The surface this nanobody covers spans several strands, one side of a helix and the adjoining loops of the Smr domain of SmrB, a ribosome rescue factor from Buchnera aphidicola. All structures and binding outcomes here are computer predictions, not measurements.

Target sequence: IDLHGLTQHQAQQALGELITTCQKEKIFCAHIMHGHGKHILKKQTPFWLSQHPDIIAFHEAPKFFGSDAAIIVIIE

Starting nanobody: QVQLQESGGGLVQPGGSLRLSCAASGFSSSSKSSSWVRQAPGEGREWVSDIFFRDDSTYYADSVKGRFTIARDNVKNTLYLLMDSLKSDDTAVYYCARDSGEYTGGPIRYYWGQGTQVTVSS

Folding the sequences together gives this model.
Amino acid sequence: IDLHGLTQHQAQQALGELITTCQKEKIFCAHIMHGHGKHILKKQTPFWLSQHPDIIAFHEAPKFFGSDAAIIVIIE
Amino acid sequence: QVQLQESGGGLVQPGGSLRLSCAASGFSSSSKSSSWVRQAPGEGREWVSDIFFRDDSTYYADSVKGRFTIARDNVKNTLYLLMDSLKSDDTAVYYCARDSGEYTGGPIRYYWGQGTQVTVSS
């Protein structure tokens, strides 16, 4: 999912919908793009993920998949 | 048809070491990563480690950092988990997993092996 350009409310809602869809379809992993540097979503996205009870883990995406502008999330 | 086959599990003493292997076959060149995930009796699945094939970037759960090493042999198409300083909390069935290659911003479907049992007890 690409959260770049969304408001914080829109991004949080989209992230919640993504996680719910993954759970319904039994999908364990997702790729989330949130944008670079000065974007508020770079800080907010990890915070929201850390708060979500069904997220097992998350980490920065590797170099070729967005690095510090993206996250790999592991979903229960 | 894709296949993942884990091996190398067993009984080991606390403080001991073990190397798990996962042989992969049938995956397309678009597949990007592999993972180790473990499940203790009566628990949910716990992610252990990821490796990404293009640059061998590795990531670890806090519970195993400094003790476990994920590695792979591209020629043999085999994934490894080198486990050192094993503790009773590491007792679990260990599964390897590999993506279907859908890194386009969104859900990533995994294929799973059957698992190998690791038991750490004195």

Numbering runs sequentially along each chain rather than by an antibody scheme. Residues belong to the binder unless marked as the target's.

## Variant 1

What do Lys32 to Gln in CDR1 and Gly105 to Pro in CDR3 do to the starting design?

Result: They are expected to help slightly, and this becomes the running best. The start has no reliable placement, but now Gln32 rests against target Phe65. Pro105 lies on target Ile1 and Met33, hydrophobic partners suited to its ring, and shares a backbone hydrogen bond with the former.

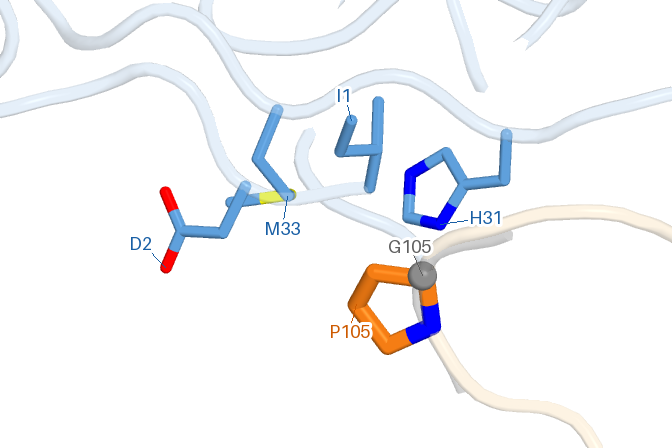
Gly105 to Pro (old gray, new orange) with target Ile1, Asp2, His31 and Met33 (blue). Each close-up shows one of several predicted models, with close polar atoms joined by dashes; the discussion ignores those that don't recur across predictions.

## Variant 2

How do Arg54 to Asn, Asp55 to Gln and Tyr59 to Thr, all in CDR2, fare?

Result: The trio is predicted to weaken binding and is dropped. Previously, Arg54 and Asp55 touch target Phe64, and Tyr59 touches target His59. The variant cannot be placed reliably, leaving the cause uncertain.

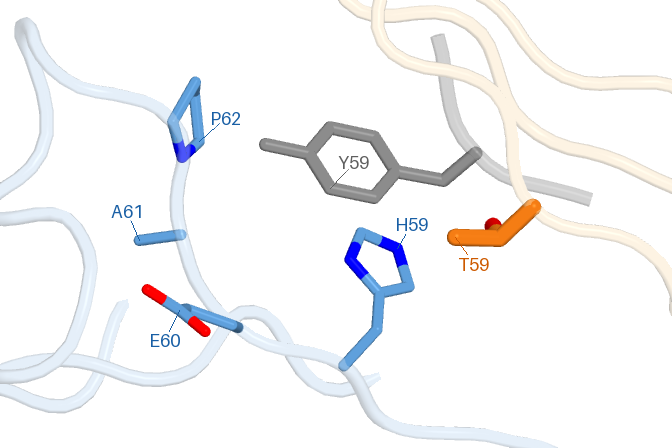
Tyr59 to Thr beside target His59 through Pro62.

## Variant 3

What follows from Phe52 to Ile in CDR2, with Pro107 to Ile and Tyr110 to Phe in CDR3?

Result: These changes are predicted to destabilize the complex greatly, and no dependable pose remains. In the running best, which stands, Phe52 nestles among target His59, Pro62, Phe65 and Ile72, while Pro107 meets the target helix and Tyr110 covers target Phe28 and Cys29.

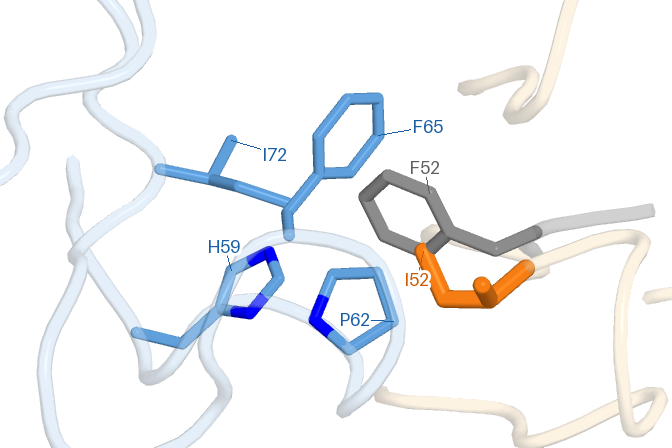
Phe52 to Ile among target His59, Pro62, Phe65 and Ile72.

## Variant 4

What about Phe52 to Tyr with Pro107 to Leu?

Result: The pair is expected to hurt and is set aside. The original Pro107 fits against target Leu18, Cys22 and Ile27, but the new placement is too uncertain to show why the replacements fare worse.

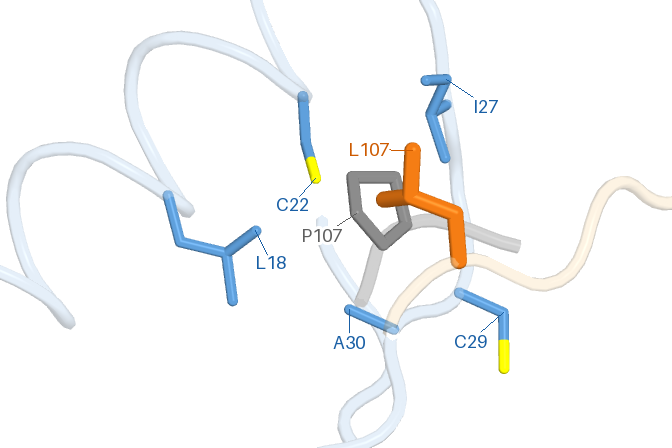
Pro107 to Leu near target Leu18, Cys22 and Ile27.

## Variant 5

What happens with Arg54 to Gly, Ser100 to Arg in CDR3, and Tyr110 to Phe?

Result: Binding is predicted to strengthen, and all three carry forward. Gly54 only grazes target Phe64, Phe110 keeps target Cys29 but leaves Phe28, and position 100 has no lasting contact before or after. The contacts do not explain the gain.

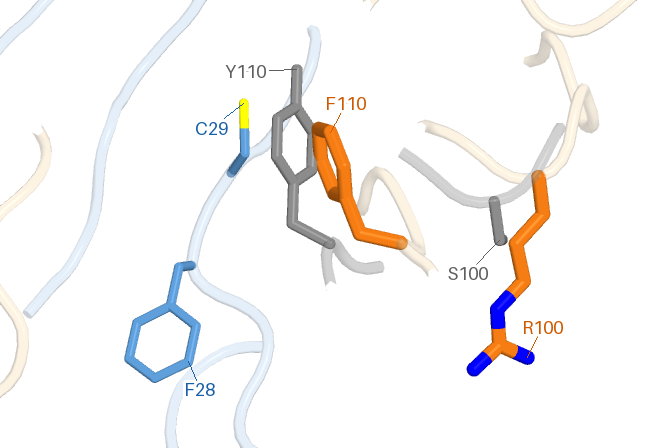
Tyr110 to Phe and Ser100 to Arg, with target Phe28 and Cys29.

## Variant 6

How do Phe52 to Ile, Pro107 to Gly and Phe110 to Lys compare?

Result: They are predicted to diminish binding sharply and are discarded. No reliable pose emerges. Three rings that touch the target are gone, and a charge replaces the one beside target Cys29, so lost hydrophobic packing is a plausible cause.

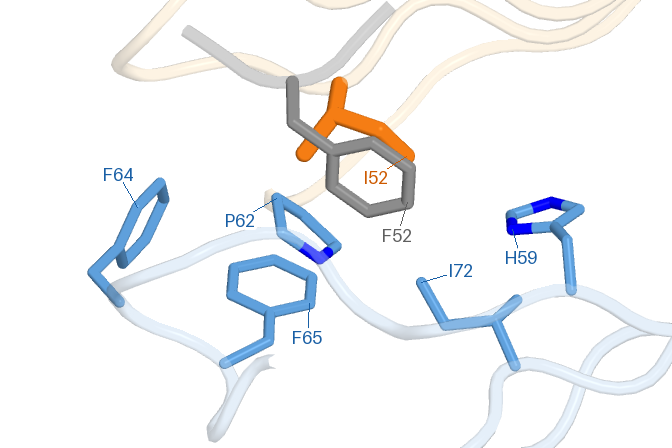
Phe52 to Ile with target His59, Pro62, Phe64, Phe65 and Ile72.

## Variant 7

What comes of Gln32 to His with Asp50 to Thr in CDR2?

Result: The running best stays, since these changes are predicted to destabilize the complex. His32 still touches target Phe65, but Thr50 lacks aspartate's hydrogen bond to target His59. Phe52 also leaves that histidine, and Arg109 loses its salt bridge to target Glu25 and contact with target Ile27. A new hydrogen bond from Tyr59 to target His59 apparently cannot compensate.

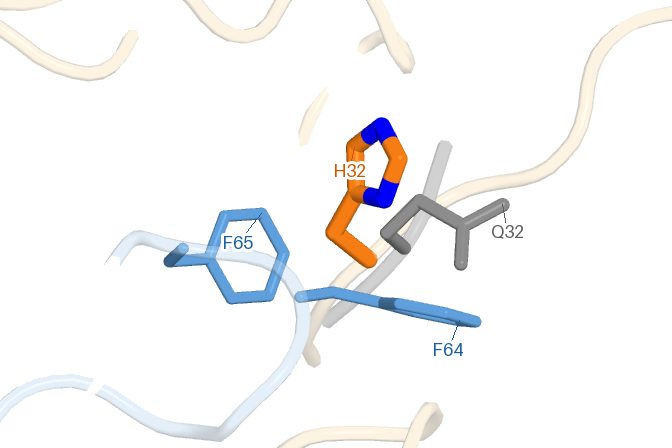
Gln32 to His beside target Phe64 and Phe65.

## Variant 8

What is the effect of Gln32 to Leu and Pro105 to Gly?

Result: Predicted binding is about unchanged, and neither is kept. Leu32 still meets target Phe65. Gly105 gives up proline's packing but retains the backbone hydrogen bond to target Ile1, suggesting that the backbone matters most here.

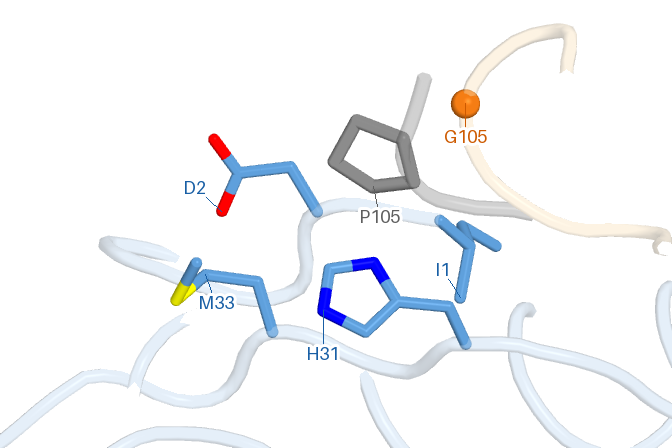
Pro105 to Gly with target Ile1, Asp2, His31 and Met33.

## Variant 9

How does Pro105 to Leu fare alone?

Result: It is predicted to weaken binding, so proline stays. Leucine additionally reaches target Asp2 and His31, but the backbone hydrogen bond to target Ile1 disappears, and Phe110 leaves target Cys29. The extra packing seems not to repay those losses.

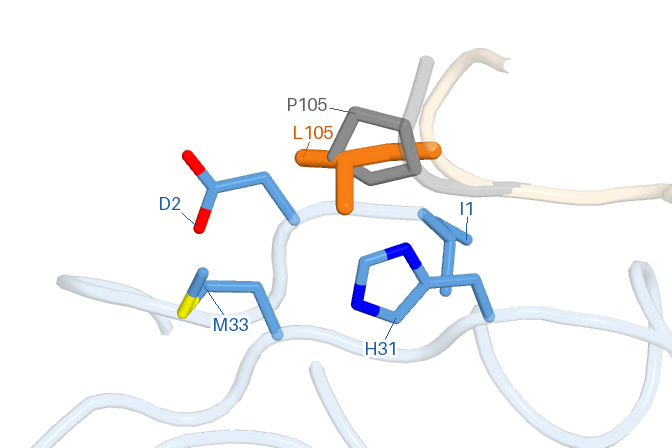
Pro105 to Leu with target Ile1, Asp2, His31 and Met33.

## Variant 10

What do Asp50 to Met, Phe52 to Tyr and Pro107 to Leu do together?

Result: They are predicted to boost binding, giving a new running best. Met50 brushes target Phe28, Cys29 and Ile74, and Tyr52 now supplies the hydrogen bond to target His59. Leu107 trades target Leu18 for Thr21 along the helix, while Tyr103 gains target Phe64.

Tyr52 and Leu107 fare poorly in variant 4, where Asp50 remains. Perhaps aspartate and tyrosine compete for the same histidine, although the changes from variant 5 also separate these designs.

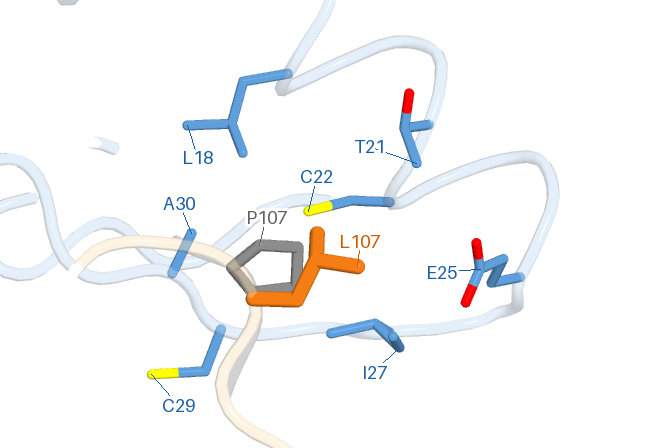
Pro107 to Leu near target Leu18, Thr21, Cys22 and Ile27.

## Variant 11

What about Tyr52 to Val, with Tyr103 to Val and Pro105 to Val in CDR3?

Result: This set is expected to hurt badly and is dropped. The binder has no trustworthy placement. Valine cannot copy Tyr52's hydrogen bond to target His59, and may be too short to replace Tyr103 against target Phe64, but no change is isolated.

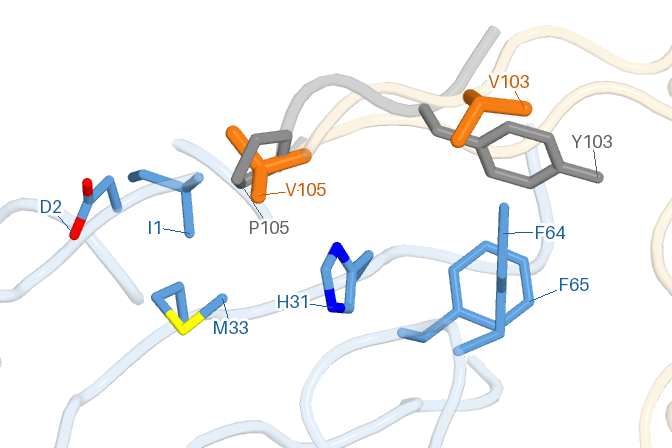
Pro105 to Val and Tyr103 to Val, with target Ile1, His31, Met33 and Phe64.

## Variant 12

What follows from Gln32 to Ile, Pro105 to Leu and Phe110 to Met?

Result: Little difference in binding is predicted, so the running best stands. Ile32 adds target Phe65 to Phe64, while Met110 keeps target Phe28 but loses Cys29. Leu105 lacks proline's packing yet this time preserves the backbone hydrogen bond to target Ile1, possibly why it is tolerated.

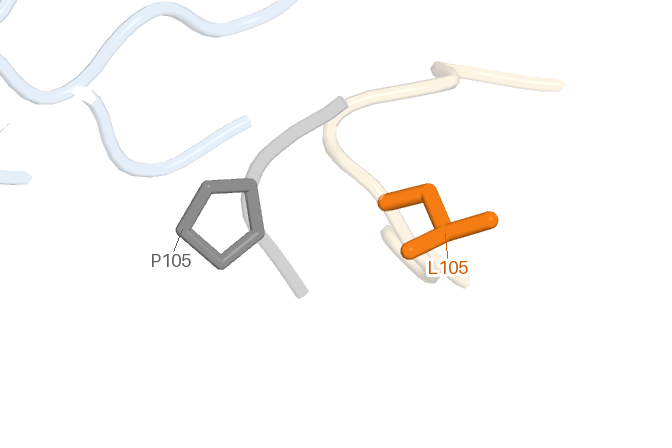
Pro105 to Leu, with the old binder overlaid on the new pose and no target residue near enough to draw.

## Variant 13

What does Ser35 to Met in CDR1 do?

Result: Predicted binding diminishes greatly, so serine stays. Both residues touch target Phe28, but with methionine, Leu107 loses target Thr21 and Cys22, and Arg109 loses target Ile27. Despite new contacts elsewhere, the added bulk may lever CDR3 off the helix.

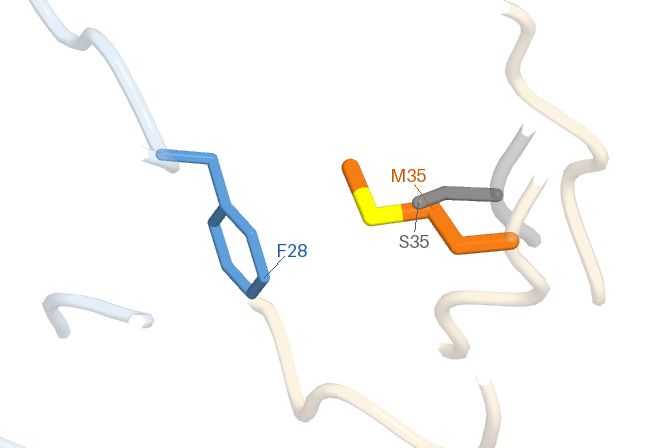
Ser35 to Met beside target Phe28.

## Variant 14

What does Ser33 to Leu in CDR1 do?

Result: It is predicted to stabilize the complex and is kept. Serine has no lasting contact, whereas leucine just reaches target Phe65, and Met50 now settles onto target Ile74. The benefit may be indirect, through tighter hydrophobic packing nearby.

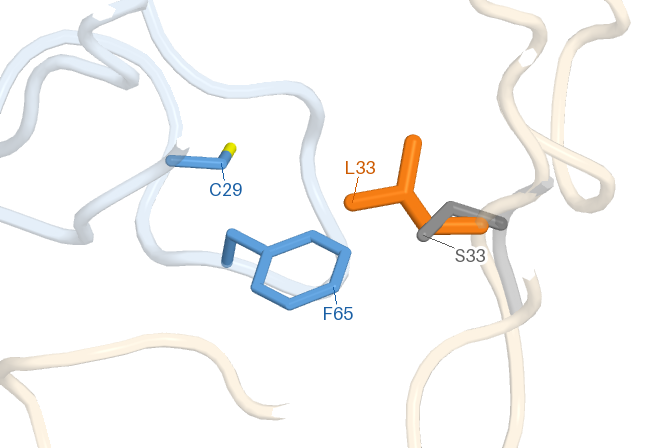
Ser33 to Leu with target Cys29 and Phe65.

## What the predictions favor

Variant 14 is the best overall, with a confidently modelled interface and far stronger predicted binding than the start.

Final sequence: QVQLQESGGGLVQPGGSLRLSCAASGFSSSSQLSSWVRQAPGEGREWVSMIYFGDDSTYYADSVKGRFTIARDNVKNTLYLLMDSLKSDDTAVYYCARDRGEYTPGLIRFYWGQGTQVTVSS

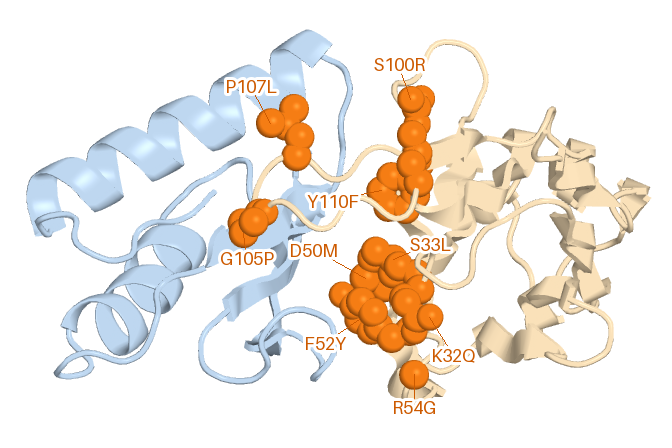
The final complex, with the target pale blue, the binder pale orange and side chains that differ from the start as orange spheres.

The predictions favor a CDR3 whose backbone at Pro105, Gly106 and Ile108 hydrogen-bonds to target Ile1, His31 and Cys29, respectively, with nonpolar Leu107 against the helix. Hydrophobic Phe110 and framework Val37, Trp47 and Trp112 surround target Phe28.

They also favor an aromatic ring at position 52, facing target His59, Pro62, Phe65 and Ile72, and a hydrogen bond to that histidine. Tyr52 provides both, alongside hydrophobic Met50 and Leu33. Gln32 and Tyr103 cover target Phe64, though position 32 appears tolerant.

The changes to avoid are bulk at position 35, combinations that remove the ring at 52, and extra packing that costs the backbone hydrogen bond at 105.